# Designing a minibinder against an archaeal DUF4258 domain-containing protein

Target sequence: MDLTIVKSHDGIKGKLLEINVDKKSIKIIFTWHALDSMRDYDISIETVLEHLLFAEEIIRGHGGRFIAHRKLNDHLTRVVYEYEKDHITVVTFYISYVNRYFKGGIYEDKILP

Starting binder sequence: SLRRELVERFARLVRERGLDIENALDAAEEVLRIAFRLGFSPRRANELAEAMYDAYVELLRSRGGLSASEAERQARRVFGYVKEDVIYELFANQ

Folding the sequences together gives this model.
């Protein structure tokens, strides 16, 4: 499965990425807070994109948000995102534990149709 | 350590005010505002939240009489909000 960042630029809310996945185009904004968190964890934006778009689990969060899960040994990446009119916003990112938040691979949302 | 002191403050607030979700959330937010003023990074704030989670589970079991699974479920409710909303709101203006 091919994932290519076609365009990247900074806006007021954060960094906007235009991405091609299997000939489909998707727009994703990473908030400045999410970028700071990823930097603080020393995790690349490319890795977080893979964890978001190829998540092993997606659960509903609060306020219409969703959380994409992917396992890293006994740790769990949590990518918090929400839908806007023409893009997805990654609100925040952090790492926690599989035994704390992983629900066994359920999908309560589907980013790629 | 500073993290230990902050976790102990959280535990005291919950013991004094009550073990319910609303009081625990308020206590966690109060402690995280102190951590923010002390210059905690997002990762360090998240690690503090994980430590407060553990303390809350212990209080729910030892003082609240909840089973391990009940205590974990309630702690996930509180600290899900903390990580999704409180930490985000405190650090979004950076």
């Amino acid at each position: 499965m091919d994932l290519t960042i076609v365009k990247s630029h900074d806006g007021i809310k954060g960094k906007l990425l235009e991405i091609n996945v299997d000939k489909k185009s998707i727009k994703i904004i990473f908030t400045w807070h999410a970028l700071d968190s990823m930097r603080d964890y020393d995790i690349s934006i490319e890795t977080v994109l893979e964890h978001l778009l190829f998540a092993e689990e997606i659960i509903r969060g609060h306020g219409g948000r969703f959380i994409a899960h992917r396992k890293l040994n006994d740790h769990l990446t949590r990518v918090v995102y929400e839908y806007e009119k023409d893009h997805i916003t990654v609100v925040t990112f952090y790492i926690s534990y599989v035994n704390r938040y992983f629900k066994g691979g359920i999908y309560e949302d589907k980013i790629l149709p | 350590s500073l993290r230990r002191e902050l976790v102990e403050r959280f535990a005291r607030l919950v013991r004094e005010r009550g073990l319910d979700i609303e009081n625990a959330l308020d206590a966690a937010e109060e402690v995280l505002r102190i951590a923010f003023r002390l210059g905690f990074s997002p990762r360090r704030a998240n690690e503090l939240a994980e430590a407060m989670y553990d303390a809350y589970v212990e209080l729910l079991r030892s003082r609240g009489g909840l089973s391990a699974s009940e205590a974990e479920r309630q702690a996930r409710r509180v600290f899900g909000y903390v990580k999704e909303d409180v930490i985000y709101e405190l650090f979004a203006n950076q």

Every structure and binding outcome described here was computed rather than measured.

## 1. Y81H

For the binder's Y81H variant, the predicted affinity declined. In the starting design, the first parent sequence, Y81 on helix 4 rested against target H62. With histidine there, the binder could not be placed reliably, suggesting that the larger tyrosine ring suited this contact better.

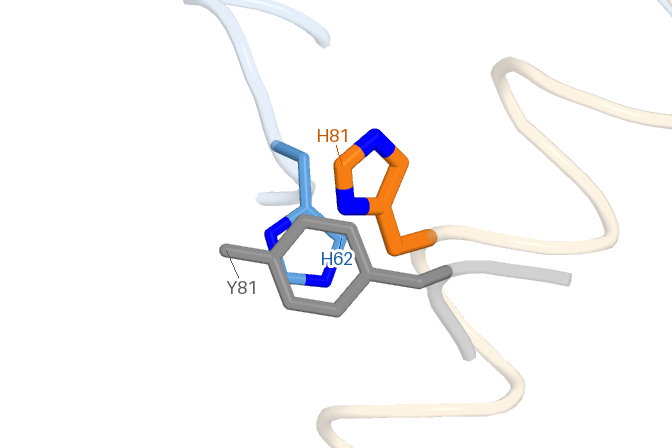
Binder swap Y81H near target H62, with the old side chain gray, the new one orange and the target residue blue. Here and below, any dashes link polar atoms that lie close in one sampled model; some don't hold up in repeat predictions, and the text doesn't count them.

## 2. P42I+R43S+E50Q

Looking at P42I+R43S+E50Q, the predicted binding verdict was strongly unfavorable. On binder helix 3, P42 had touched target H33 and S37, while R43 had lain against target D40 and Y41. Binder E50 had made a hydrogen bond to target S96 and a salt bridge to target R100, a charge pairing that glutamine cannot supply. No dependable binding mode emerged, and no single swap could be blamed.

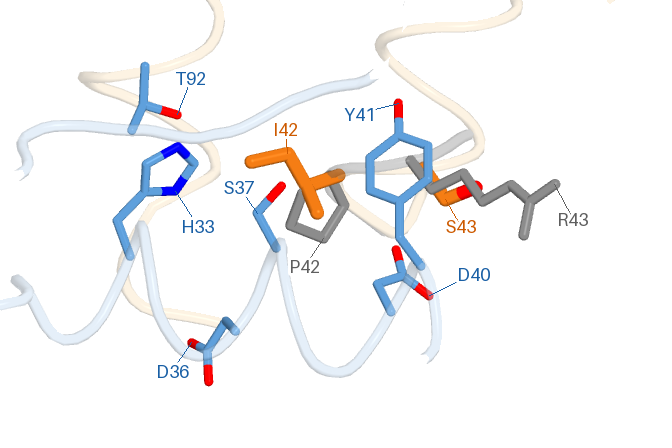
P42I and R43S, overlaid on the parent's pose, near target H33, S37, D40 and Y41.

## 3. R43E

In summary, R43E was a large predicted setback. Binder R43 had hydrogen-bonded through its backbone to target D40 and lain alongside target D40 and Y41. The candidate had no convincing placement, plausibly because glutamate both shortened the side chain and brought a negative charge beside an aspartate.

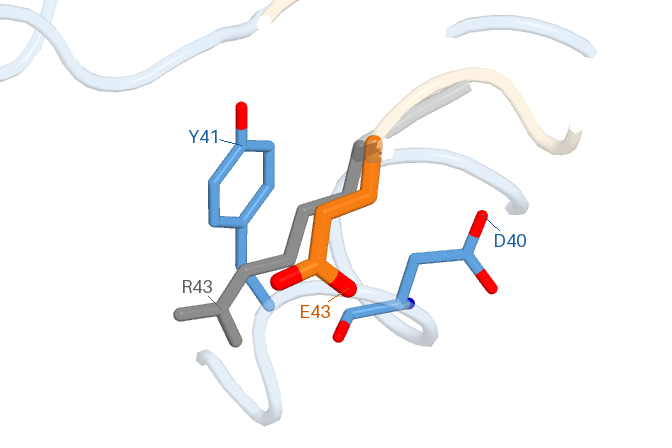
R43E beside target D40 and Y41.

## 4. P42H

For the P42H variant, the modelled affinity fell sharply. Binder P42 had nestled against target H33 and S37, and without it the docking became uncertain. Proline is compact and suits the start of a helix, so histidine may have been too bulky or less able to hold the local shape.

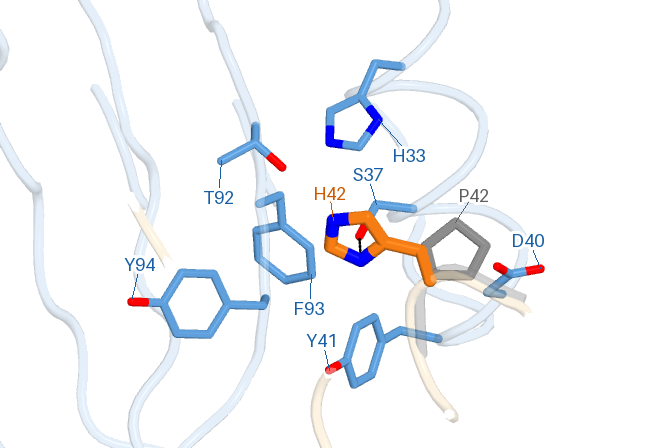
P42H among target H33, S37, D40, Y41 and Y94.

## 5. E50I+G80T

Looking at E50I+G80T, the computed verdict on binding was very unfavorable. Isoleucine could not reproduce the polar bonds from binder E50 to target S96 and R100. Threonine added bulk on helix 4, where binder G80 had only grazed target H62 and Y101. Either swap might explain why no reliable complex was found.

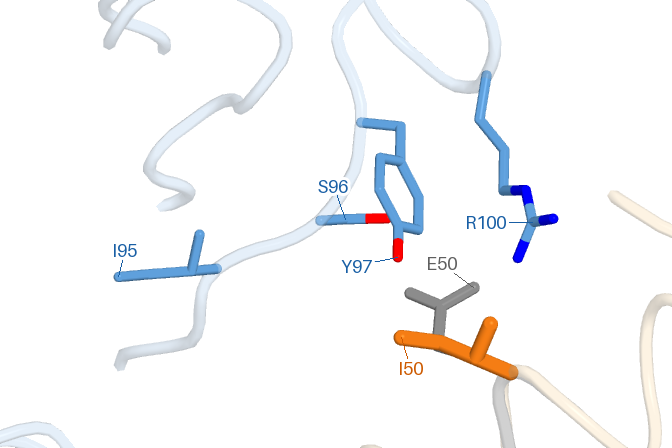
E50I, overlaid on the parent's pose, near target I95, S96, Y97 and R100.

## 6. N46F+E50D+R77N

In summary, N46F+E50D+R77N was a predicted improvement, and it became the parent sequence. On helix 3, binder N46 had touched target Y94 and hydrogen-bonded to target Y41 and the backbone of target I95. Phenylalanine gave up those bonds and lay against target H33 and Y94. The shorter binder D50 kept the salt bridge to target R100, and binder N77 brushed target H62, where arginine had made no lasting contact.

Elsewhere, binder K83 gained a hydrogen bond to target Y101, and binder E84 reached target G61. Packing among aromatic rings may have helped, but the swaps were not tested separately.

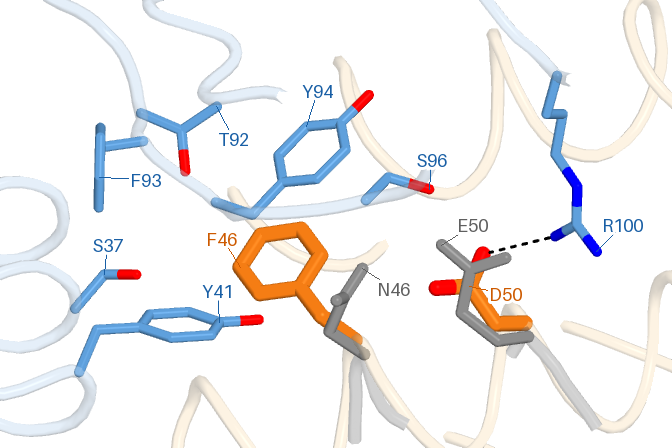
N46F and E50D near target Y41, Y94, S96 and R100.

## 7. D50E+R76K+E84I

For the D50E+R76K+E84I variant, the expected affinity dropped steeply. The binder adopted a different pose, in which its position 50 no longer paired with target R100 and its position 76 left target Y101 to skim target H33. On helix 4, binder E84 had hydrogen-bonded with target H62 and R65, whereas isoleucine found no steady partner. Since glutamate had served at position 50 in the starting design, the other swaps seemed likelier causes.

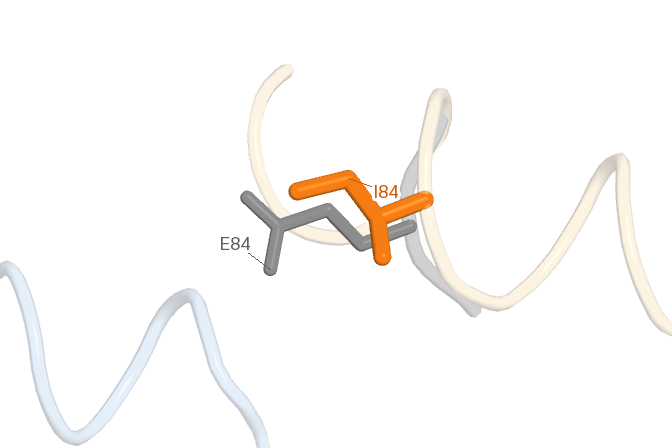
E84I, with the parent overlaid on the new pose and no target residue near enough to draw.

## 8. Y88L

Looking at Y88L, the predicted binding verdict was favorable, and the swap was carried forward. Leucine on helix 4 touched target H33 and V91, just as tyrosine had. Binder D85 gained a hydrogen bond to target H62, while binder E84 lost its bond to that side chain and its contact with target G61. Binder F46 also parted from target H33. A smaller nonpolar side chain may have fitted more easily, though these mixed changes did not clearly explain the gain.

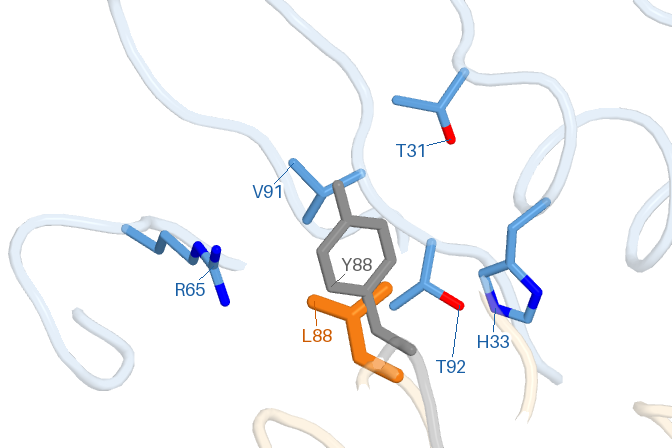
Y88L near target T31, H33, R65, V91 and T92.

## 9. F46M+N77H

F46M+N77H amounted to a major setback in predicted binding. Binder F46 had leaned on target Y94, while binder N77 no longer had a consistent partner. The candidate's position on the target was uncertain. Trading a rigid ring for flexible methionine seemed the likelier cause, although the histidine could not be ruled out.

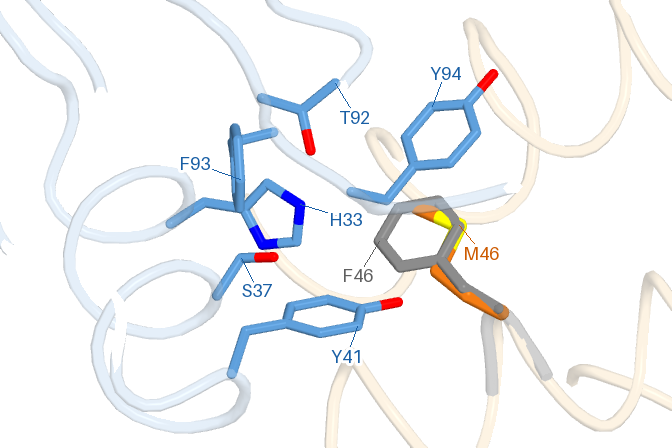
F46M among target H33, Y41, F93 and Y94.

## 10. R43V+R76K

For the R43V+R76K variant, the computed affinity declined greatly. Valine lacked the reach of binder R43 along target D40 and Y41. Lysine kept the charge of binder R76, which had touched target Y101, but lacked arginine's flat end group. Either loss could have left the binder without a well-defined placement.

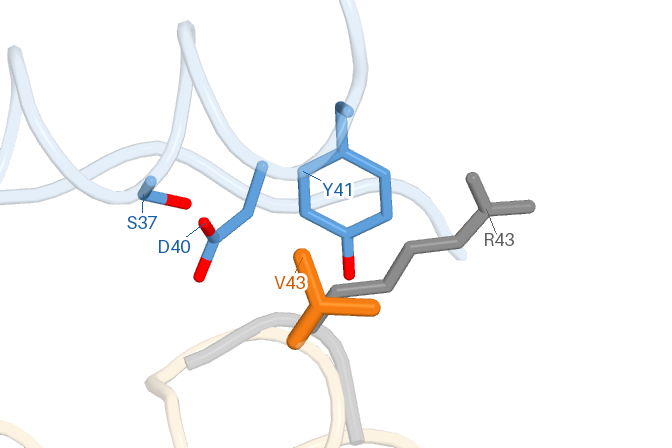
R43V beside target S37, D40 and Y41.

## 11. F46L

Looking at F46L, the modelled binding verdict was strongly unfavorable. Replacing the binder ring that met target Y94 was enough by itself to leave no trustworthy complex. Together with the methionine candidate, this suggested that hydrophobicity alone was insufficient here, and that phenylalanine's size or flat face mattered.

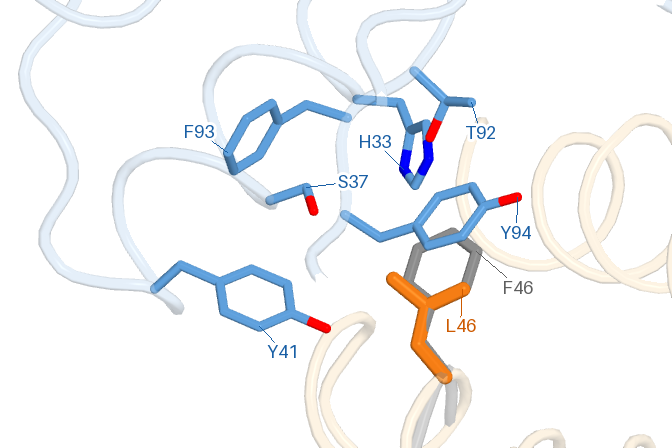
F46L, overlaid on the parent's pose, near target H33, Y41, F93 and Y94.

## 12. D85L

In summary, D85L was a severe predicted setback. On helix 4, binder D85 had hydrogen-bonded to target H62 in the parent sequence and formed a salt bridge with target R65 in the starting design. Leucine could do neither, which probably explained why the candidate did not dock convincingly.

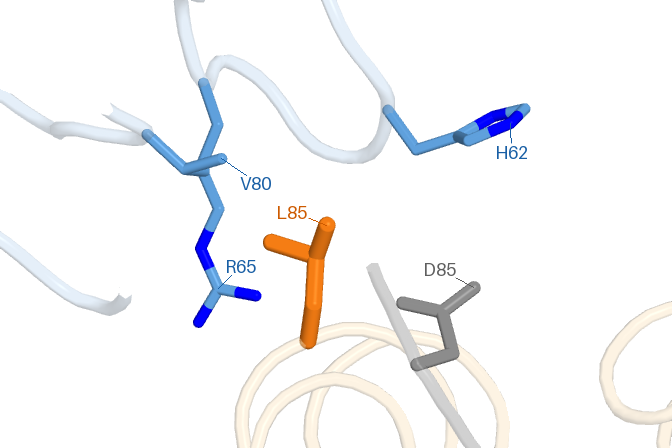
D85L near target H62, R65 and V80.

## 13. Y53R+N77V

For the Y53R+N77V variant, the predicted affinity fell a long way. Binder Y53 on helix 3 had lain against target R100, so arginine risked repulsion between positive charges. Binder N77 had no stable contact to lose, but valine tends to fit helices poorly. No clear binding mode remained to distinguish these explanations.

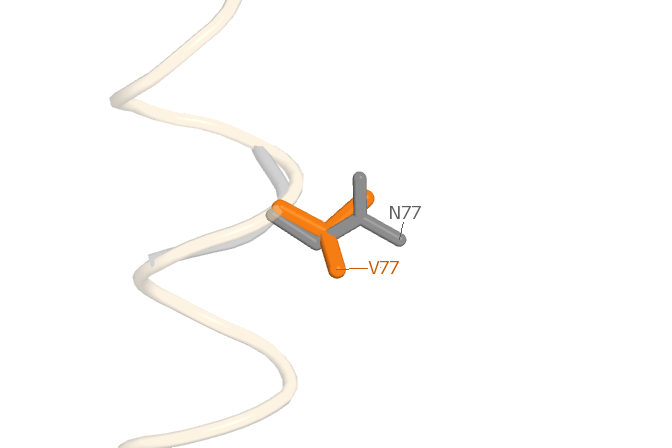
N77V, overlaid on the parent's pose, with no target residue near enough to draw.

## 14. R43N

Looking at R43N, the expected effect on binding was very unfavorable. Short, neutral asparagine replaced the binder arginine beside target D40 and Y41, and the complex could no longer be modelled with confidence. A polar side chain was apparently no substitute for arginine's length, its charge, or both.

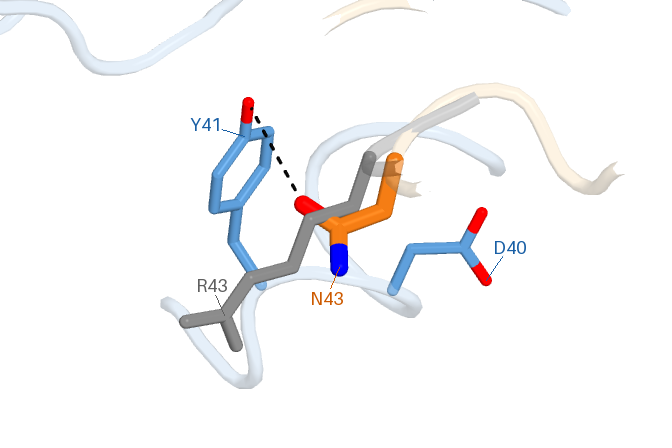
R43N beside target D40 and Y41.

## 15. R43E

R43E, now made in the updated parent sequence, was again a large predicted setback. As before, an acid replaced the binder arginine next to target D40, and no reliable placement followed. The swaps accepted elsewhere had not made this position tolerant of charge reversal.

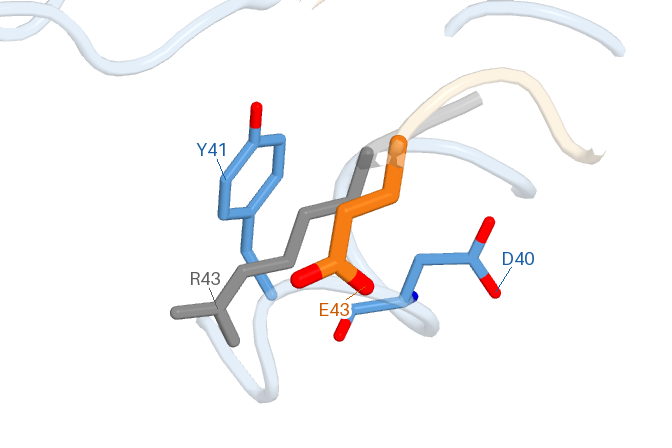
R43E near target D40 and Y41.

## 16. F79M+G80D

For the F79M+G80D variant, the predicted affinity improved, and this candidate became the parent sequence. Binder G80 had scarcely reached target H62, but aspartate formed a salt bridge with target R78 and both touched and hydrogen-bonded to target Y101. Binder F46 also regained target H33. Binder position 79 had no steady target contact before or after, so the new acid was the more plausible source of the gain, though an indirect effect of methionine remained possible.

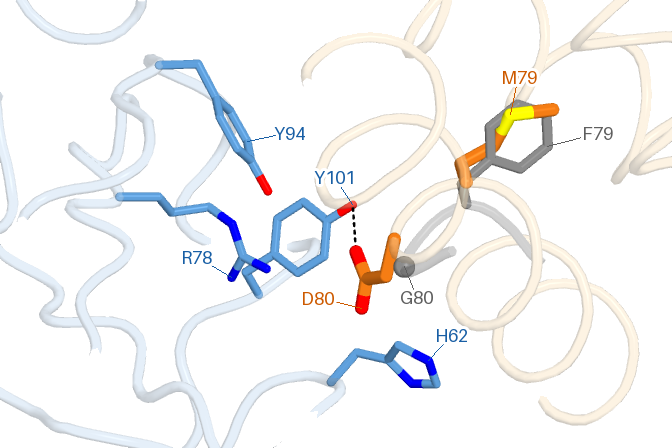
F79M+G80D with target H62, R78, Y94 and Y101.

## 17. Y53F+K83H

Looking at Y53F+K83H, the computed binding verdict was unfavorable. Binder F53 still lay against target R100, and binder H83 still touched target Y94. Removing the lysine took a positive charge away from target R100, but also removed the lysine's hydrogen bond to target Y101.

Elsewhere, binder D80 lost its salt bridge to target R78, and binder F46 and R76 drew away from target H33 and R100, respectively. These losses may have outweighed any relief of repulsion, but they could not be assigned to either swap.

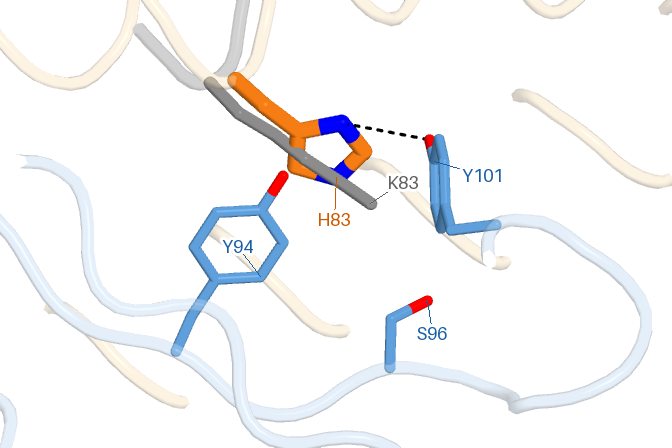
K83H near target Y94, S96 and Y101.

## 18. E22R+K83H+D85F

In summary, E22R+K83H+D85F was a major predicted setback. Binder position 22, on helix 2, had no lasting target contact in either form. Binder H83 hydrogen-bonded to target Y94, whereas lysine had bonded to target Y101. Binder F85 rested against target H62 and R65 without aspartate's salt bridge.

Binder E84 recovered contacts with target G61 and H62, but binder D80 lost its hydrogen bond to target Y101, and binder P42 and F46 lost some packing. Harm from removing the acid at binder position 85 would agree with D85L, although the other swaps may have contributed.

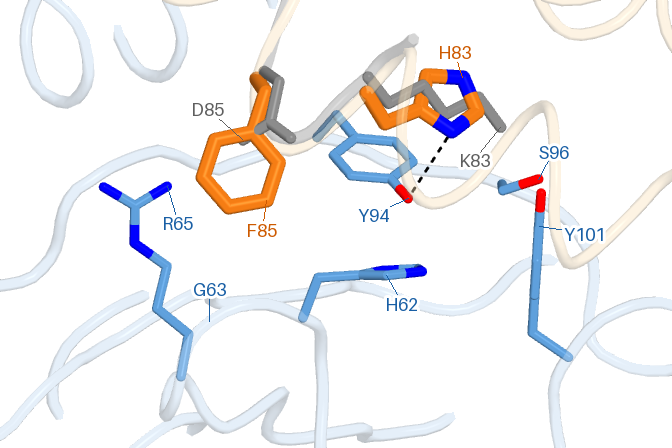
K83H and D85F near target H62, R65, Y94 and Y101.

## What this target wants from a binder

The best design was candidate 16, carrying N46F+E50D+R77N+F79M+G80D+Y88L. Its interface was modelled with confidence, and its predicted binding was far better than that of the starting design.

Final binder sequence: SLRRELVERFARLVRERGLDIENALDAAEEVLRIAFRLGFSPRRAFELADAMYDAYVELLRSRGGLSASEAERQARNVMDYVKEDVILELFANQ

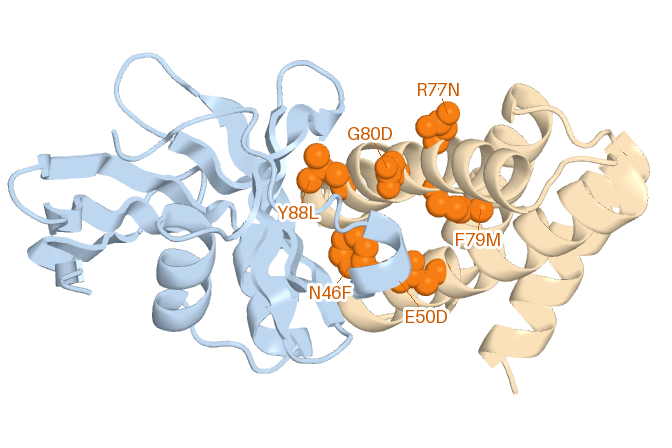
The final complex, with the target pale blue, the binder pale orange and side chains that differ from the start as orange spheres.

Binder helices 3 and 4 carried the interface. On helix 3, the predictions favored compact P42 against target S37, long and positive R43 beside target D40 and Y41, and aromatic F46 against target H33 and Y94. Binder D50 and D54 supplied negative charge to target R100, with binder Y53 alongside.

On helix 4, they favored acidic D80 and D85 facing target R78 and R65, respectively, with binder Y81 and E84 at target H62. Binder K83 met target Y94 and Y101, and leucine was preferred to tyrosine at binder position 88, near target H33. The preferences at binder positions 50, 53, 80, 83 and 84 rested on combined swaps, and binder D54 was never varied.

Overall, the predictions favored acids opposite the target's arginines and well-fitted packing against its rings. In the binder, they argued against replacing R43, putting histidine at position 42 or 81, exchanging F46 for an aliphatic side chain, or making position 85 hydrophobic.